The starting design was a 63-residue helical minibinder, modelled against a hemerythrin-like domain-containing protein from an unclassified Sphingomonas.

Target sequence: MIERSTLSDEHAAILEIAGAILDIIAQPDFDVILAIKMRWRLGHALAVHLAKEDKIIYPRLKQQGNAQVADLAQRFEREMGGLSVEYQRYMVAWAGESIRADRDAFRADTRRILSLLALRVEREEAELYPMYEATGETAAVTGGHLAPPFAKSG

Starting binder sequence: MSKYIEQFVKNMIINAREAYKEEELTDDEFLKKVIKEMKEDAENWDDEYEEMVVRVVKKVINS

The binder's first helix lay along the target's helices. Its Ile5 met target Leu50, Ala51 and Asp54, and its Phe8 sat among Gly43, Leu46, Ala47, Leu50, Tyr87, Gln88 and Met91. Binder Met12, Ile13, Ala16, Val34 and Met38 gathered around target Trp40. Binder Asn11 and Asn15 hydrogen-bonded to target Gln88 and Arg39, respectively, and salt bridges reached target Lys37 and Lys55.

All structures and binding effects here were computed, so experiments might show something different.

## Round 1: positions 18 and 43

Replacing glutamate 18 with aspartate and glutamate 43 with serine was predicted to be helpful. Glu18 had touched target Ala95 and hydrogen-bonded to the Gly96 backbone, whereas Asp18 lay near the like charge of Glu97. Neither residue at binder position 43 held a steady contact. The binder moved, bringing its Tyr4 against target Ala47 and Leu50 and breaking its Ser2 hydrogen bonds to Asp54. These contacts did not readily explain the gain. With both replacements, this design became the incumbent, the best so far and the base for further changes.

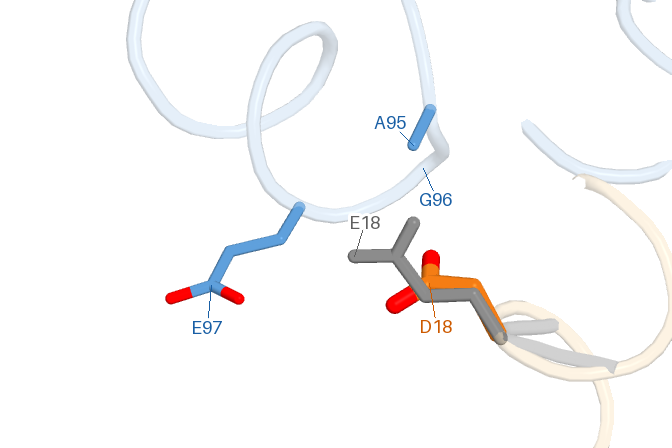
Glutamate 18 to aspartate near target Ala95, Gly96 and Glu97, with the old binder laid onto the new pose (old side chain gray, new orange, target residues blue). Here and below, any dashes link polar atoms that lie close in one sampled model; a bond that most other predictions lack is treated as absent in the text.

## Round 2: positions 5, 8 and 11

Isoleucine 5 to aspartate, phenylalanine 8 to valine and asparagine 11 to threonine were together predicted to be very damaging. The variant could not be placed reliably on the target. In the incumbent, Ile5 covered target Ala47, Val48 and Ala51, Phe8 lay among Trp40, Gly43, His44, Ala47 and Met91, and Asn11 bonded to Gln88. Putting charge on a nonpolar patch while shrinking a central side chain plausibly undermined the interface.

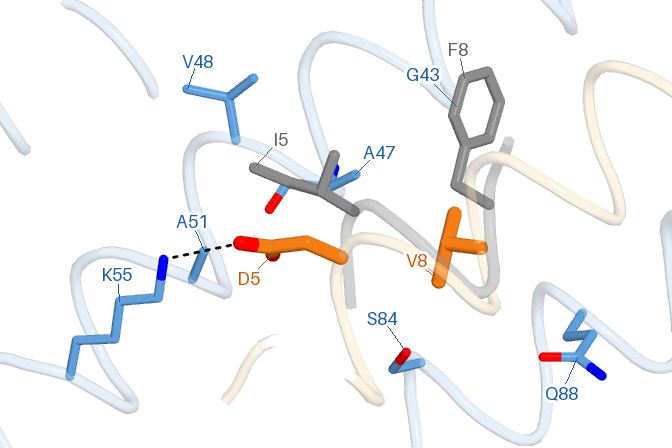
Phenylalanine 8 to valine and isoleucine 5 to aspartate, with target Gly43, Ala47, Val48, Ala51 and Gln88.

## Round 3: positions 3, 8 and 20

With lysine 3 changed to arginine, phenylalanine 8 to glutamine and tyrosine 20 to tryptophan, predicted affinity fell sharply. Position 3 still had no steady partner, and Trp20 touched target Trp40 as the tyrosine had. Gln8 hydrogen-bonded to the target's Gly43 backbone and met Ala47 and Tyr87, but lost Trp40, His44 and Met91 as the binder shifted. A polar amide was probably a poor substitute for the ring, although this was not isolated.

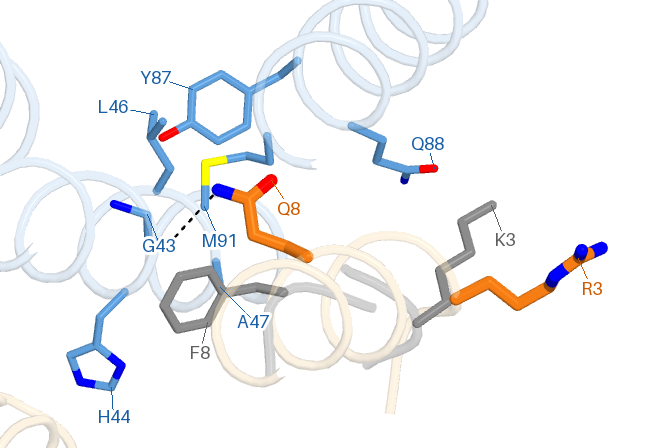
Phenylalanine 8 to glutamine and lysine 3 to arginine, with target Gly43, Ala47, Tyr87 and Met91.

## Round 4: positions 8 and 42

The variant carrying phenylalanine 8 to leucine and alanine 42 to asparagine underperformed badly in silico. Leu8 settled against target Leu46, Ala47 and Tyr87, giving up Gly43 and Met91, while Asn42 rested on His44, which the alanine had only grazed. Leucine is hydrophobic but lacks a broad, flat face, so shape may have mattered at position 8 as well as polarity.

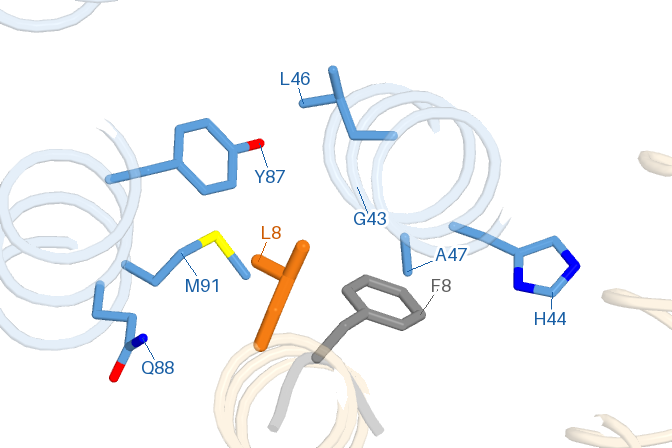
Phenylalanine 8 to leucine, with target Gly43, Leu46, Ala47, Tyr87 and Met91.

## Round 5: positions 4 and 18

Changing tyrosine 4 to lysine and aspartate 18 back to glutamate gave a design predicted to bind much more weakly. Tyr4 had spanned target Ala47, Leu50, Asp54 and Ser84, but Lys4 only brushed Asp54. Glu18 made faint contact with target Ile33, Ile36, Gly96 and Glu97. Binder Ile5 also slipped off Ala47 and Val48, suggesting that the tyrosine had helped seat this end of the helix.

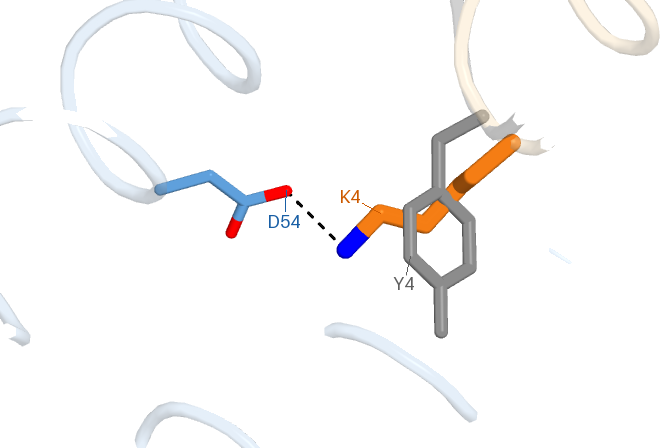
Tyrosine 4 to lysine beside target Asp54, with the old binder laid onto the new pose.

## Round 6: positions 8, 20 and 37

Phenylalanine 8 to tryptophan, tyrosine 20 to glutamate and glutamate 37 to threonine were predicted to be strongly harmful as a set. Trp8 bonded to the target's Gly43 backbone and reached Leu46, Leu50, Ser84 and Tyr87 in an altered pose. Glu20 lost the tyrosine's contact with target Trp40. Thr37 touched that tryptophan but forfeited a salt bridge to target Lys37. The bulkier ring, the lost aromatic contact and the lost charge pair could each have contributed.

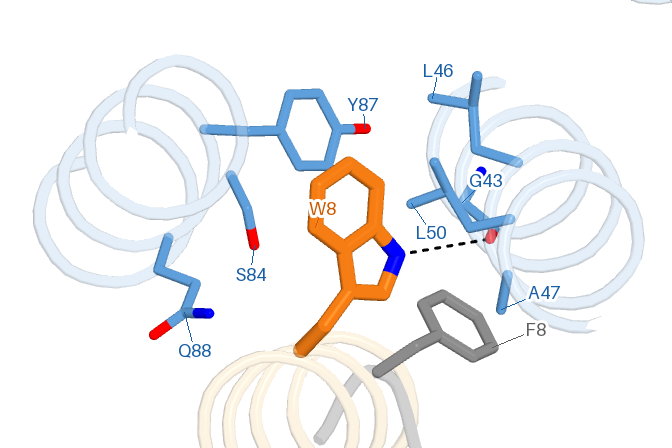
Phenylalanine 8 to tryptophan, with target Gly43, Leu46, Leu50, Ser84 and Tyr87.

## Round 7: positions 12 and 20

After methionine 12 was replaced with phenylalanine and tyrosine 20 with aspartate, predicted affinity fell steeply. Phe12 lay against target Trp40 as methionine had, while Asp20, like glutamate before it, found no lasting partner. Little else changed. Removing the tyrosine from Trp40 may have been costly, or the rigid ring at position 12 may have fitted poorly.

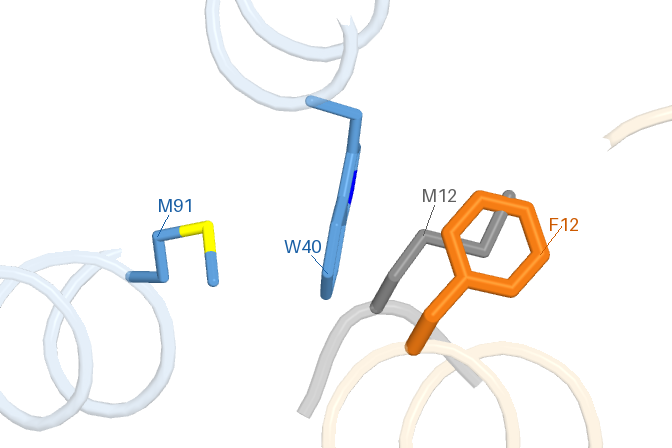
Methionine 12 to phenylalanine, with target Trp40 and Met91.

## Round 8: positions 2, 7 and 11

The combination of serine 2 to tryptophan, glutamine 7 to alanine and asparagine 11 to arginine underperformed in silico. Trp2 kept the serine's contact with target Ala51, but Ala7 scarcely reached Gln88. Arg11 lay along target Met91 and Val92 without the asparagine's hydrogen bond to Gln88. The looser hold on Gln88 was one plausible cause, alongside a shift that drew binder Tyr4 off Ala47 and Leu50.

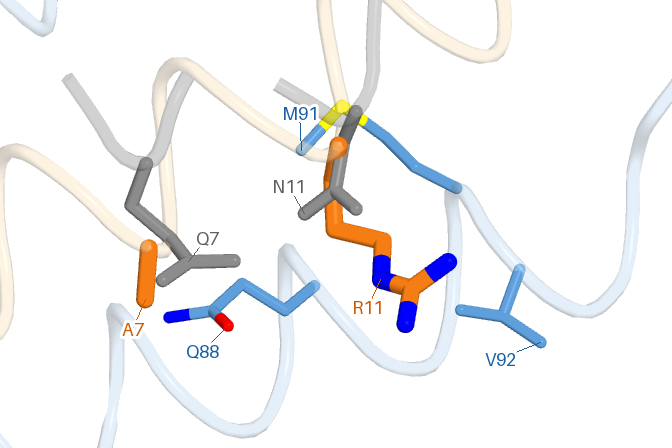
Asparagine 11 to arginine and glutamine 7 to alanine, with target Gln88, Met91 and Val92.

## Round 9: position 4

Tyrosine 4 to glutamine, made alone, was predicted to be harmful. Gln4 hydrogen-bonded to target Ser84 but no longer covered Ala47, Leu50 or Asp54, and the binder settled differently. The new bond apparently did not repay the loss of the aromatic surface.

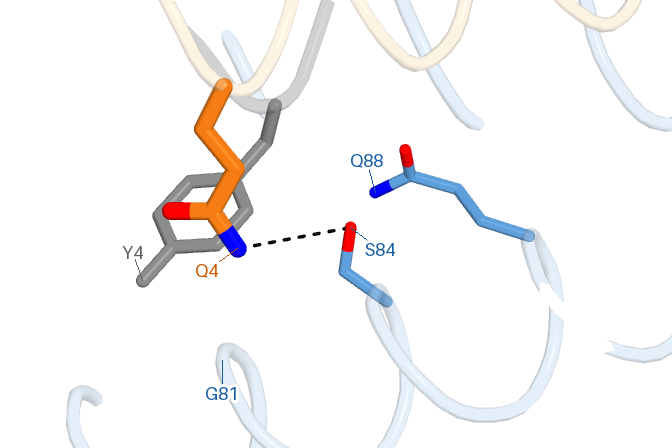
Tyrosine 4 to glutamine near target Gly81, Ser84 and Gln88, with the old binder laid onto the new pose.

## Round 10: position 15

The single replacement of asparagine 15 with glutamate was predicted to be severely damaging. Asn15 had rested on target Trp40 and hydrogen-bonded to both Arg39 and the Met91 backbone. Glu15 formed a salt bridge with Arg39 and touched Ile36, but lost Trp40 and Met91 as the binder moved. An amide can donate and accept hydrogen bonds, whereas a carboxylate only accepts, and the longer side chain may also have been hard to fit.

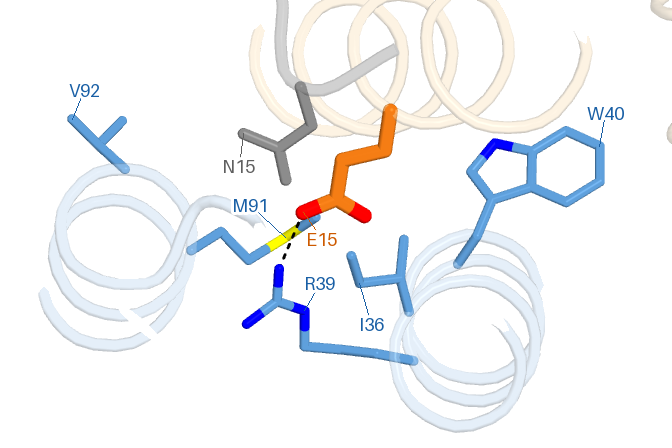
Asparagine 15 to glutamate, with target Ile36, Arg39, Trp40 and Met91.

## Round 11: positions 7, 16 and 20

Glutamine 7 to glutamate, alanine 16 to proline and tyrosine 20 to isoleucine yielded a binder predicted to bind far more weakly. No dependable arrangement of the complex emerged. Gln7 had contacted target Gln88, and Ala16 and Tyr20 had both touched Trp40. Proline lacks the backbone hydrogen a helix needs, making it a likely but unproven cause.

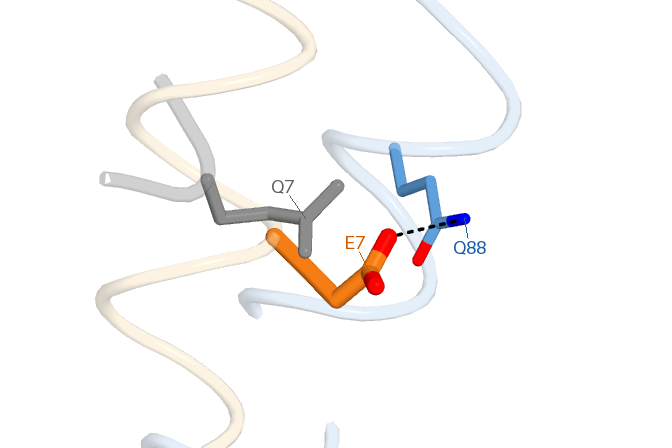
Glutamine 7 to glutamate, with target Gln88.

## Round 12: positions 2, 8 and 37

With serine 2 changed to asparagine, phenylalanine 8 to arginine and glutamate 37 to lysine, the design underperformed by a wide margin in silico. Its position on the target was too uncertain to read contacts. Arginine put a charge where the phenyl ring had occupied a largely nonpolar site, and the new lysine replaced the acidic partner of target Lys37. Either could have disfavored docking.

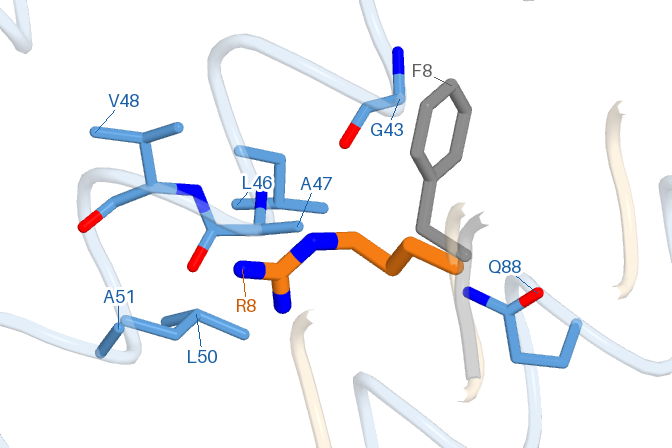
Phenylalanine 8 to arginine, laid onto the earlier design's pose, with target Gly43, Leu46, Ala47, Leu50 and Gln88.

## Round 13: position 4

Predicted affinity fell a long way when tyrosine 4 alone became glutamate. Glu4 lost the ring's contacts and merely skimmed target Gln88, while binder Ile5 left Ala47 and Val48. As with lysine and glutamine, the missing ring seemed to unseat the helix. The drop exceeded that for glutamine, perhaps because an acid was unwelcome near target Asp54.

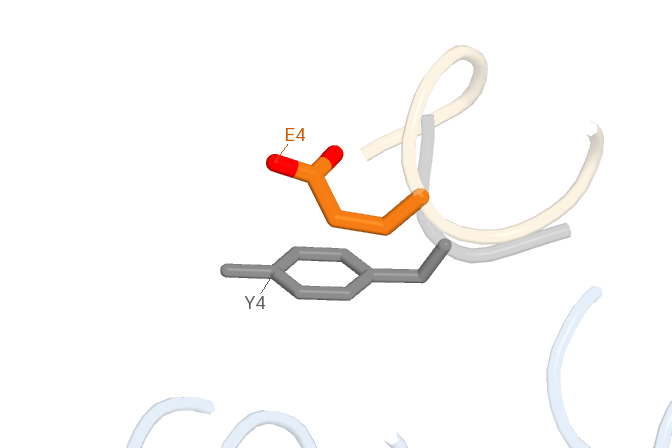
Tyrosine 4 to glutamate, with the old binder laid onto the new pose and no target residue close enough to draw.

## Round 14: position 41

Aspartate 41 to serine, on its own, was predicted to be advantageous. The binder's Asp41 had made only glancing contact with the target's Arg41. Serine nestled against that arginine and hydrogen-bonded to target His44, while binder Glu37 gained contact with Trp40. A small, neutral hydroxyl probably let the second helix fit more snugly. This design became the incumbent.

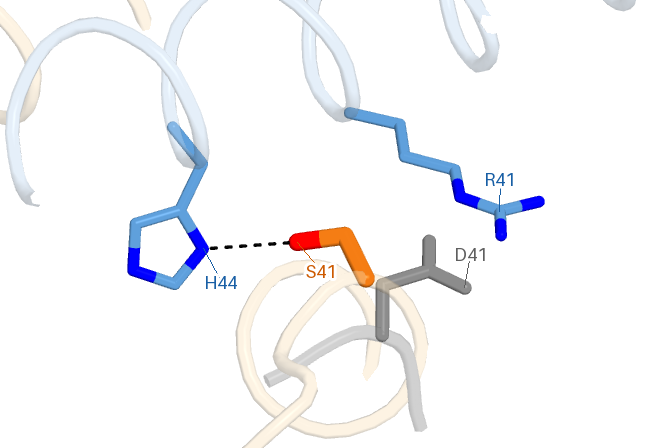
Aspartate 41 to serine, with target Arg41 and His44.

## Round 15: positions 15, 20 and 37

Asparagine 15 to glutamine, tyrosine 20 to phenylalanine and glutamate 37 to leucine were jointly predicted to be very harmful. Gln15 kept the bond to the target's Met91 backbone but lost those to Arg39 and Trp40. Phe20 no longer held Trp40, and Leu37 touched it at the expense of the salt bridge to target Lys37. The result was consistent with position 15 needing a short side chain, though the other losses could not be separated out.

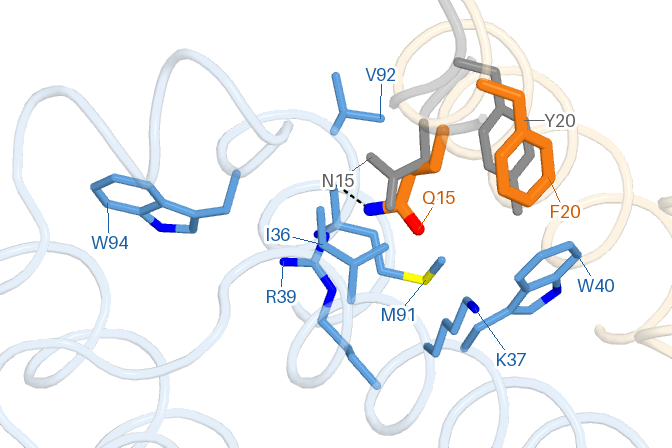
Asparagine 15 to glutamine and tyrosine 20 to phenylalanine, with target Lys37, Arg39, Trp40 and Met91.

## Round 16: positions 12, 44 and 49

The variant with methionine 12 to valine, asparagine 44 to glutamate and tyrosine 49 to phenylalanine outperformed the incumbent in silico. Met12 had touched only target Trp40, whereas Val12 also met Gly43, His44 and Met91. Glu44 lightly approached target Ile2 and Lys52, where asparagine had no stable contact. Phe49 exchanged the tyrosine's hydrogen bond to His44 for nonpolar contact with Val48 and Ala51. The binder repositioned, restoring its Ser2 bonds to Asp54 and drawing Tyr4 off Ala47, Leu50 and Asp54. Compact valine may have allowed a closer fit, but no replacement could be credited alone, and all three were carried forward.

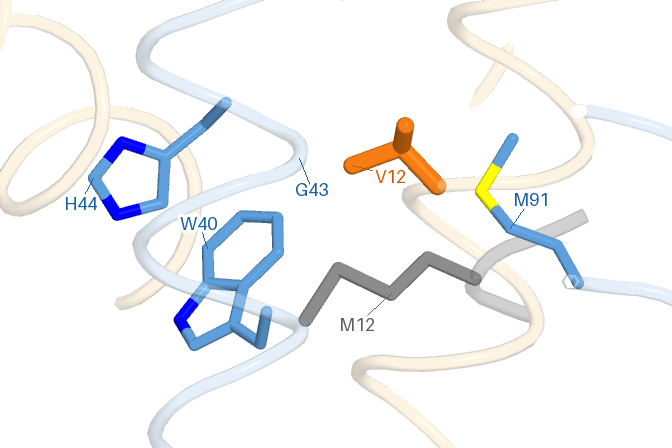
Methionine 12 to valine, with target Trp40, Gly43, His44 and Met91.

## Round 17: position 18

Aspartate 18 to glutamate was predicted to be harmless, leaving the design about level with the incumbent. Both acids touched target Ala95 and bonded to the Gly96 backbone, and glutamate also reached Ile36. This tolerance hinted that the loss in round 5 came mainly from position 4, although the surrounding sequence differed. The incumbent kept Asp18.

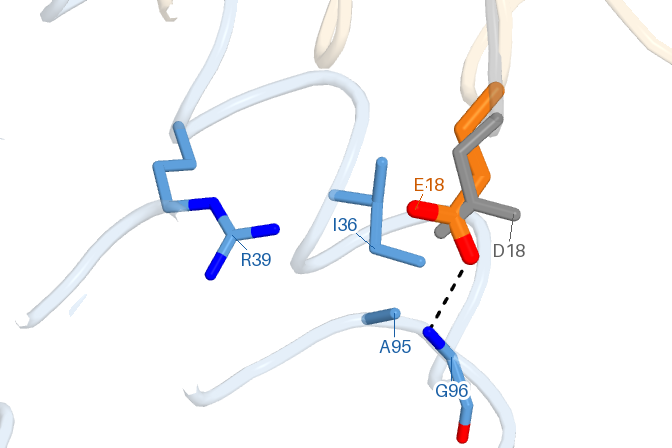
Aspartate 18 to glutamate, with target Ile36, Arg39, Ala95 and Gly96.

## The final design

The best design was that of round 16, carrying Val12, Asp18, Ser41, Ser43, Glu44 and Phe49. It was predicted to bind far more tightly than the start, with a confidently modelled interface.

Final binder sequence: MSKYIEQFVKNVIINARDAYKEEELTDDEFLKKVIKEMKESASEWDDEFEEMVVRVVKKVINS

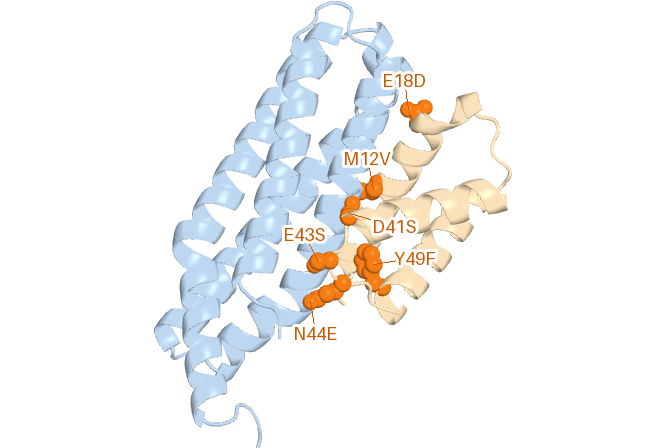
The final complex, with the target pale blue, the binder pale orange and side chains that differ from the start as orange spheres.

## What the target wants

The predictions favored a first helix with phenylalanine at position 8, set among target Leu46, Ala47, Leu50, Tyr87, Gln88 and Met91, and nonpolar Ile5 nearby. Every variant that replaced Phe8 fared much worse, though always with other changes present. Single replacements supported tyrosine at position 4, finally against target Met80 and Ser84, and asparagine at 15, linking Arg39 to the Met91 backbone.

Around target Trp40, the favored design combined compact Val12 and Ala16 with Ile13, Tyr20, Val34, Glu37 and Met38. Serine was preferred to aspartate at binder position 41, beside target His44, and Phe49 covered Val48 and Ala51. Polar contacts completed the site: binder Ser2 with target Asp54, Asn11 with Gln88, Ser43 with Glu10 and Lys52, Glu23 with Lys37, and Asp46 and Glu48 with Lys55. Position 18 accepted either acid.

The predictions argued against trading Tyr4 for glutamine or glutamate, or Asn15 for glutamate, even when a new hydrogen bond or salt bridge formed. Less directly, they disfavored charge at positions 5, 8 and 20, longer side chains at 11, proline within the first helix, and loss of the acid at binder position 37.